A protein surface that mixes exposed tryptophans and leucines with lysine and arginine poses a double problem: a binder must cover the nonpolar groups without stranding the charged ones away from water or a partner. The site considered here, on a DUF1799 domain-containing protein from Delftia, is such a surface, and the binder is a nanobody. All structures and changes in binding are computed, not measured in the lab.

The target sequence is: MQRITAEDYELWPEHALAWNVYLGCGTQWVKTRGFGGPPVWEGLNYAGVEVVMRKYQVPAELESEVFAQLQVLEVETVNLLNR

The starting nanobody is: QVQLQESGGGLVQAGGSLRVSCAASGRSISTYTMAWFRQAPGKEREFLAAMGPNGNIDYGDSVRGRFTISRDYAKNSVDLQLDGLRPEDTAVYYCAAGLIPGFLDEEDAYHYWGQGTQVTVSS

A model of the two together, with the target as the first chain:
């Protein structure tokens, strides 16, 4: 079995935290299913995001940065999926 | 942007096995939920298997216990081992990648798709 190096799975500390929160928010994505149309992805339910950040013990001094990183991922994902 | 290319399809007798492979280029598969779907003529696309970036795996009910998803980070590929094949498994098999780490069995959560590889199971 070929070993994957730690660098393939580990992120820098500040990026790793945001990524872990993002992974914990998988069920917090919201989409709208209109009649007859394709689904439209809306984004993350921020109330759920706040719960995940709290439960993952995101330090207070990092909350704004982690949330901003999540929103970058959110916008990119929405734009890709709704194209 | 990730680009996906499936390979390994072909003709196999019922009860046989195949391994289909999805090579990714442009970005590492470690960021994505990677999935396999299939579509037979006249049918809707069917979810087969997915593996999230955290290693969570889900299988469609029709293939659970027969198909096995795996990934090889060194080759940047995702494979689906197809065992116990039946004529009703005949389809085009598609690889997909998405950025949402949930909704594993929903095709609208995947933005990047390969061209597909044909698997034909003879009786």
């Amino acid at each position: 079995m070929q070993r994957i190096t730690a660098e393939d799975y580990e992120l820098w500390p500040e990026h790793a935290l945001a990524w872990n929160v993002y992974l914990g928010c998988g069920t917090q994505w919201v989409k709208t299913r209109g009649f007859g149309g394709p689904p439209v992805w809306e984004g993350l339910n921020y109330a759920g995001v706040e719960v995940v950040m709290r439960k993952y013990q995101v330090p207070a001094e990092l909350e704004s940065e982690v949330f901003a990183q999540l929103q970058v991922l959110e916008v990119e994902t929405v734009n890709l999926l709704n194209r | 942007q990730v680009q996906l290319q499936e390979s390994g399809g072909g003709l196999v007798q019922a009860g046989g096995s195949l391994r289909v492979s999805c090579a990714a280029s442009g970005r590492s598969i470690s960021t994505y939920t990677m999935a396999w779907f299939r579509q037979a003529p006249g049918k809707e696309r069917e979810f087969l298997a997915a593996m999230g970036p955290n290693g969570n795996i889900d299988y469609g009910d029709s293939v659970r216990g027969r198909f096995t998803i795996s990934r090889d980070y060194a080759k940047n590929s995702v494979d689906l081992q197809l065992d116990g094949l039946r004529p009703e498994d005949t389809a085009v098999y598609y690889c997909a990648a998405g950025l949402i780490p949930g909704f594993l069995d929903e095709e609208d959560a995947y933005h990047y798709w390969g061209q597909g590889t044909q698997v034909t199971v003879s009786s």

Residues are numbered sequentially along each chain, not by an antibody convention. Most of the starting interface comes from the nanobody's third binding loop, CDR3, while CDR1 and CDR2 meet the target's helical residues W19 and L23. Every edit is in the nanobody, and each variant is compared with its parent, the best design up to that point.

Variant 1 changes D to G at position 108 in CDR3. The aspartate forms a salt bridge with target K31, rests against target P39 and makes a backbone hydrogen bond to target W41. The predicted interface is far less stable after the edit, and no reliable binding pose emerges. Glycine removes the charge and loosens the backbone, which probably undermines these interactions together.

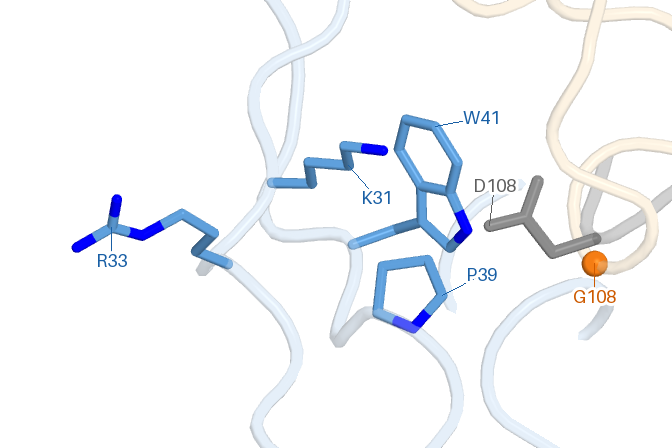
D to G at position 108, with the old side chain in gray, the new residue in orange and target K31, R33, P39 and W41 in blue. Here and below, any dashes link polar atoms that lie close in one sampled model; the text follows the consensus of the predictions, so the two can differ.

Variant 2 combines R to D at position 27, T to S at position 33 and E to D at position 106. The first two, in CDR1, have no steady target contact, while E106 in CDR3 pairs with target K31. This variant is predicted to outperform its parent and replaces it. D106 keeps the salt bridge, D27 grazes target R3, and S33 stays clear. A shorter acid may suit the lysine, or the charge reversal may suit the arginine, but no single edit can be credited.

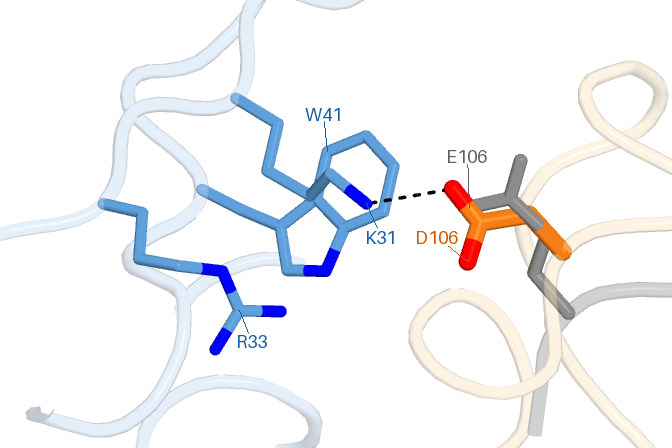
E to D at position 106, beside target K31, R33 and W41.

Variant 3 changes T to F at position 31 in CDR1, where threonine lies against target W19. For predicted binding the edit is inconsequential, and the parent stays. The ring keeps that contact and reaches target T5 and A6, while binder Y112 settles against target L80. Covering more surface here seems to bring no net reward.

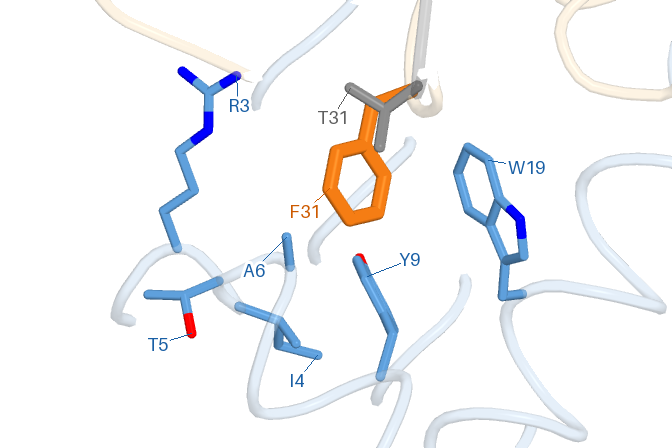
T to F at position 31, near target R3, T5, A6 and W19.

Variant 4 changes Y to E at position 110, a CDR3 residue that only brushes target L81. The modelled interface is much less stable, and the nanobody cannot be placed with confidence. So slight a contact does not explain the loss. The tyrosine may support the loop's shape, or a carboxylate may be costly near a nonpolar surface.

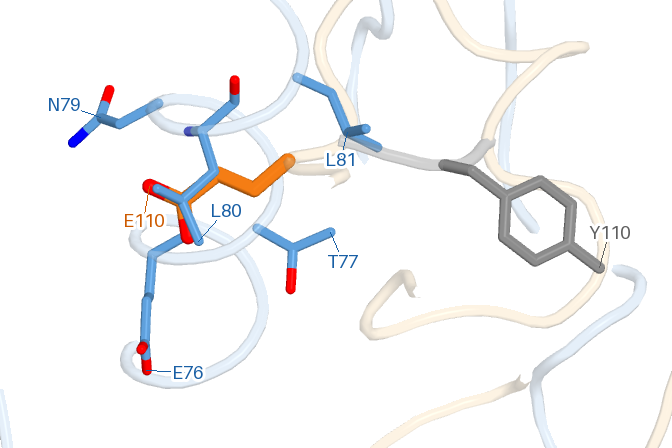
Y to E at position 110, laid onto the parent's pose near target T77, L80 and L81.

Variant 5 changes P to V at position 53 in CDR2, where proline sits against target L23. The variant is expected to perform worse than the parent. Valine touches both W19 and L23 of the target, but binder T31 loses its contact with that tryptophan. Proline's ring restricts the backbone, and this restraint may be worth more than the added contact.

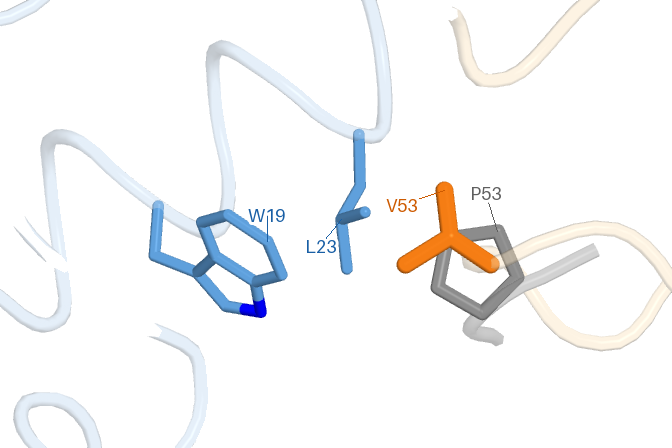
P to V at position 53, beside target W19 and L23.

Variant 6 changes P to F at position 53, replacing the same neighbor of target L23 with an aromatic residue. The edit harms predicted binding. Phenylalanine also covers target W19 and L23, and binder T31 gains a backbone hydrogen bond to target R3. Nonpolar replacements of quite different sizes thus both fall short, which suggests that proline contributes through its shape or rigidity.

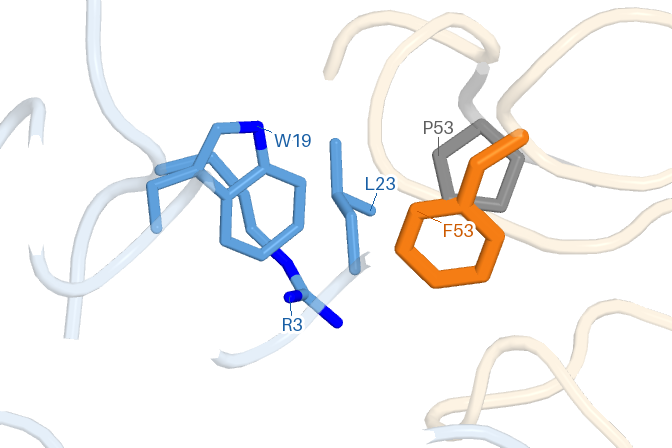
P to F at position 53, with target R3, W19 and L23.

Variant 7 changes I to V at position 100 in CDR3. The isoleucine lies among the target's strand residues W29 and W41 and its helical residues T77 and L81. The computed interface is far less stable. Valine retains the tryptophans but no longer reaches the helical pair, and a new contact between binder Y112 and target L80 does not compensate. A single carbon apparently decides whether the side chain spans this hydrophobic patch.

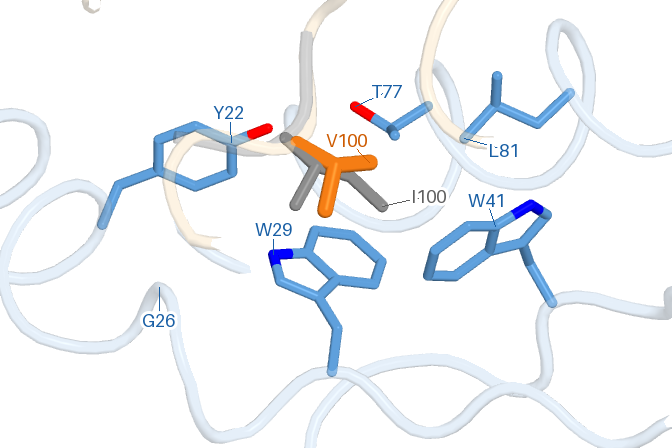
I to V at position 100, among target W29, W41, T77 and L81.

Variant 8 changes T to Q at position 31, the neighbor of target W19. It is predicted to perform on par with the parent, which is retained. Glutamine leaves the tryptophan, hydrogen bonds to target R3 and lies against target T5. Since aromatic and polar replacements fare alike, this position appears tolerant.

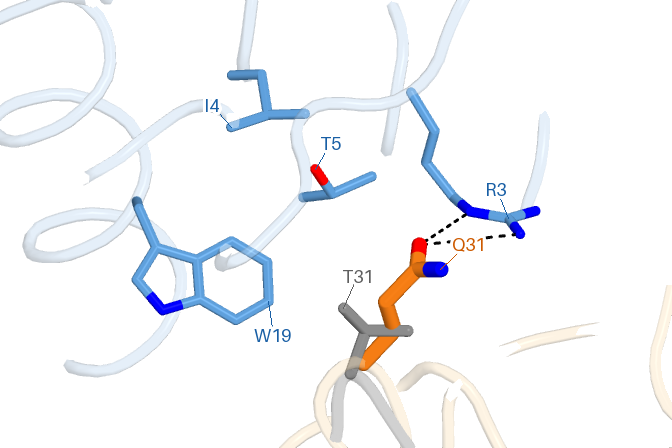
T to Q at position 31, near target R3, I4, T5 and W19.

Variant 9 changes G to L at position 102, where CDR3 skims target G26. The edit is detrimental to modelled binding. Leucine presses against target G26 and T27, but binder P101 loses target G26 and binder T31 loses target W19. The added bulk probably props apart surfaces that glycine allows to approach closely.

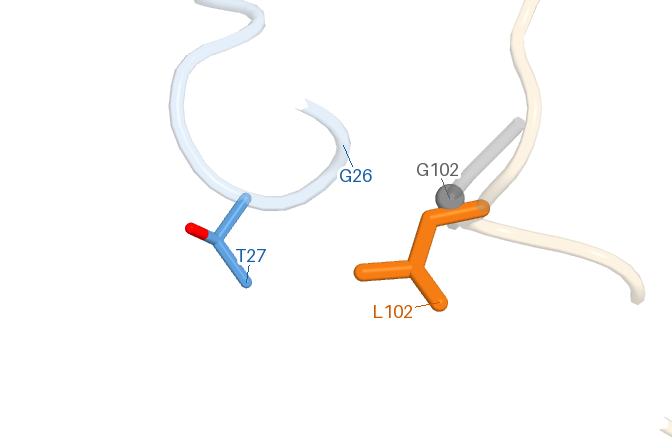
G to L at position 102, beside target G26 and T27.

Variant 10 changes Y to I at position 110, where the tyrosine lightly touches target L81. The resulting interface is predicted to be less stable. Isoleucine makes no lasting target contact, and although binder L99 now meets target L81, binder T31 parts from target W19. The penalty is milder than with glutamate, so nonpolar character may replace part of what the aromatic ring supplies, perhaps support for the loop.

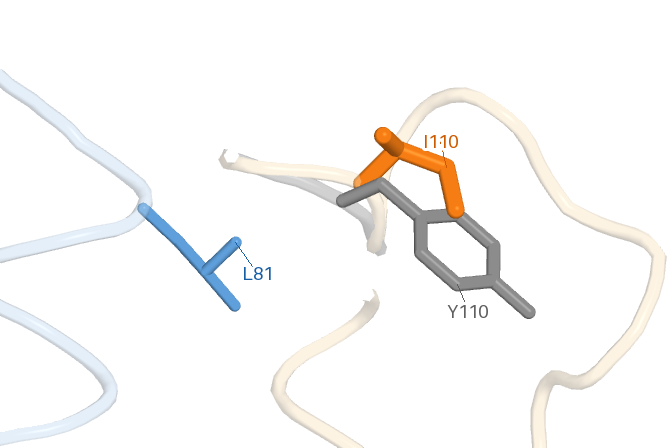
Y to I at position 110, near target L81.

Variant 11 changes I to Y at position 100, amid target W29, W41, T77 and L81. Its computed performance is far worse than the parent's, with no dependable pose. Tyrosine is longer, flat and tipped with a hydroxyl, and probably cannot fit the space. Together with valine, it suggests a site that is demanding about both size and shape.

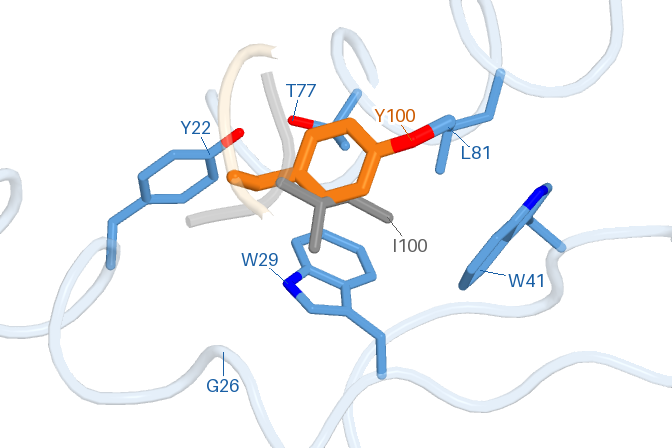
I to Y at position 100, with target Y22, G26, W29, W41, T77 and L81.

Variant 12 combines Y to M at position 32, F to Y at position 103 and Y to P at position 110. In the parent, F103 in CDR3 rests on target T27, W29 and W41, while Y32 in CDR1 grazes target R3 and Y110 grazes target L81. Together the edits are very harmful to predicted binding and leave the pose uncertain. Proline could distort CDR3 at a position already shown to be sensitive, or the new hydroxyl could be poorly accommodated, but the effects cannot be separated.

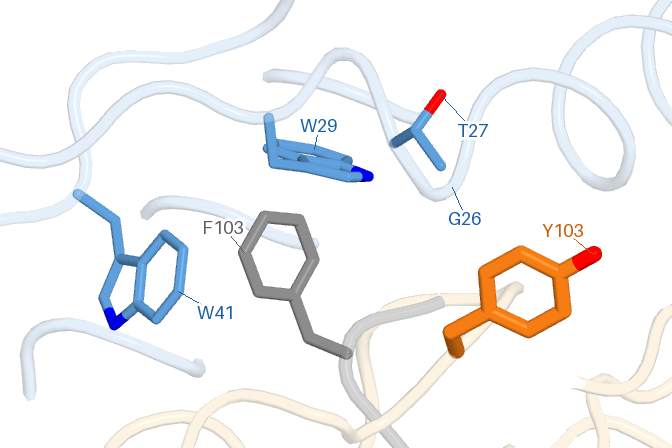
F to Y at position 103, beside target G26, T27, W29 and W41.

Variant 13 changes only F to L at position 103, removing the ring that meets target T27, W29 and W41. The modelled interface becomes less stable. Of those partners leucine keeps only W41, and binder P101 slips off target G26. The smaller side chain probably lacks the reach to seat this stretch of the loop.

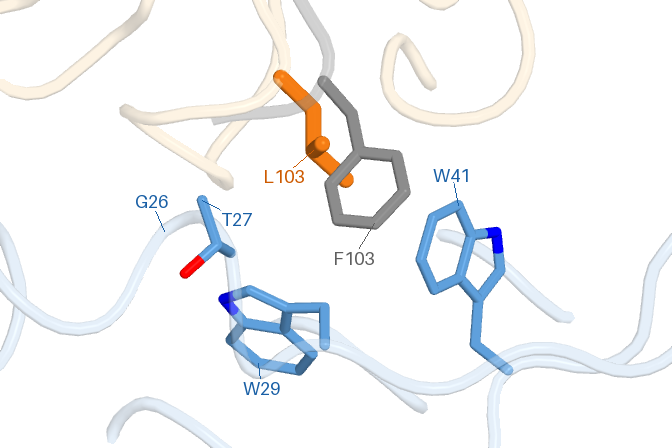
F to L at position 103, beside target G26, T27, W29 and W41.

Variant 14 changes D to S at position 106, where the aspartate forms a salt bridge with target K31. It is predicted to perform worse than the parent. Serine scarcely reaches the lysine and carries no charge. Both aspartate and glutamate make the bridge, so its loss is the likely cause.

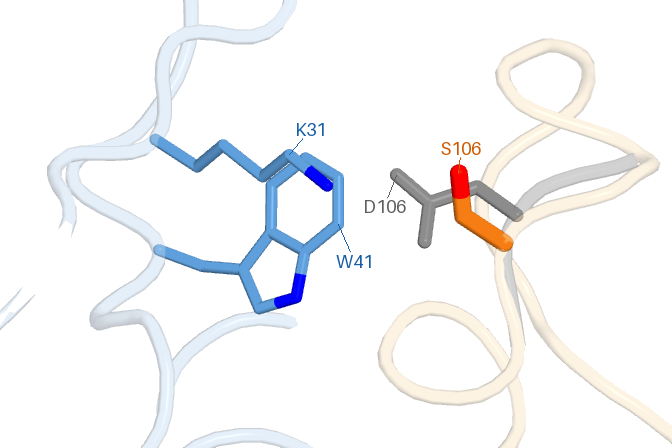
D to S at position 106, near target K31 and W41.

Variant 15 changes A to G at position 109 in CDR3, removing a methyl group from a residue that lies against target W41. The edit benefits predicted binding, and this variant becomes the parent. Glycine only brushes target W41 and L81. Elsewhere, binder Y32 now rests against target R3 and hydrogen bonds to it, while binder F103 leaves target W29 and W41. This exchange of contacts does not clearly explain the gain, though a smaller, more flexible residue may let the loop settle differently.

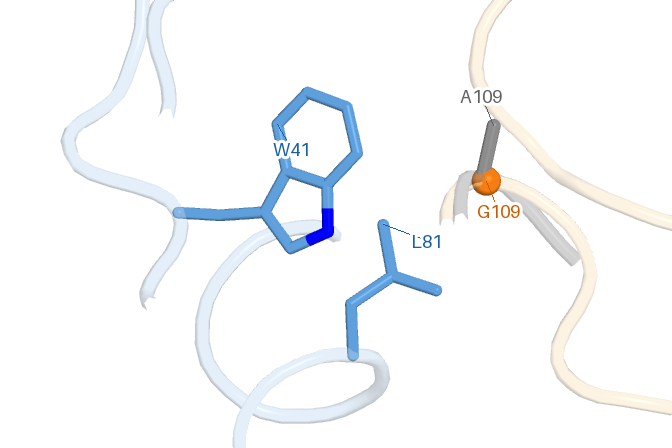
A to G at position 109, near target W41 and L81.

Variant 16 changes Y to A at position 112 in CDR3, where the current parent's tyrosine leans on target L80. The computed interface is more stable, and the edit is carried forward. Alanine has no steady target contact, and binder Y32 loses its interactions with target R3, which therefore seem dispensable. The contacts offer no explanation for this improvement.

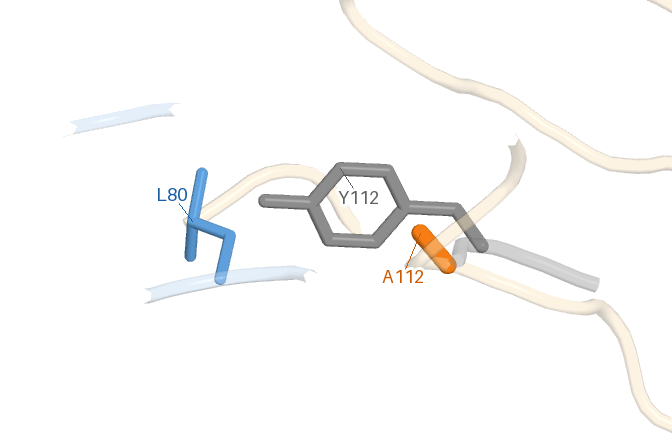
Y to A at position 112, beside target L80.

Variant 17 combines G to A at position 55, G to L at position 102 and G to L at position 109. G55 in CDR2 stays clear of the target, G102 skims target G26, and G109 skims target W41 and L81. The variant is expected to perform far worse than the parent, and no convincing pose is found. Leucine at position 102 is unfavorable alone in an earlier parent, and another leucine may crowd the interface further, but each edit's share is unknown.

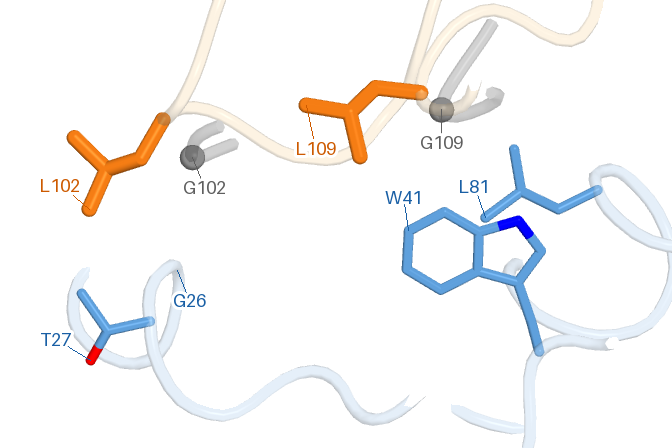
G to L at positions 102 and 109, with target G26, T27, W41 and L81.

The best design overall is variant 16, which carries D27, S33, D106, G109 and A112. Its predicted binding is far better than that of the starting nanobody, although confidence in the modelled interface is only moderate.

Its sequence is: QVQLQESGGGLVQAGGSLRVSCAASGDSISTYSMAWFRQAPGKEREFLAAMGPNGNIDYGDSVRGRFTISRDYAKNSVDLQLDGLRPEDTAVYYCAAGLIPGFLDDEDGYHAWGQGTQVTVSS

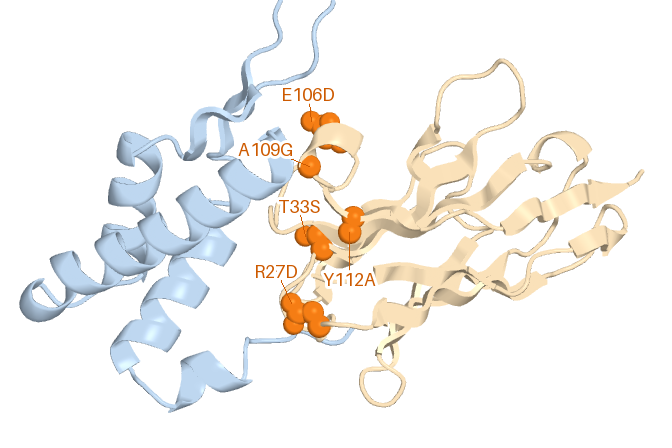
The final complex, with the target in pale blue, the binder in pale orange and the side chains that differ from the start as orange spheres.

For this target, the predictions favor a CDR3 that joins a closely fitted nonpolar center to an acidic flank. At the center, binder I100 spans target W29, W41, T77 and L81, and neither valine nor tyrosine substitutes for it. Beside it, binder L99 makes a backbone hydrogen bond to target Y22, and binder P101 covers target Y22, L23 and G26. Phenylalanine is preferred to leucine at binder position 103, although its partner in the final design is target T27 and no longer the tryptophans. On the flank, binder D106 and D108 both pair with target K31, and D108 also engages target R33, P39 and W41.

Around this core, the predictions favor a binder with proline at position 53, tyrosine at 110, glycine at 102 and 109, and alanine at 112, while position 31 accepts varied side chains. They argue against removing either acid, resizing the side chain at position 100, or adding bulk where CDR3 runs close to the target, even when that bulk makes new contacts.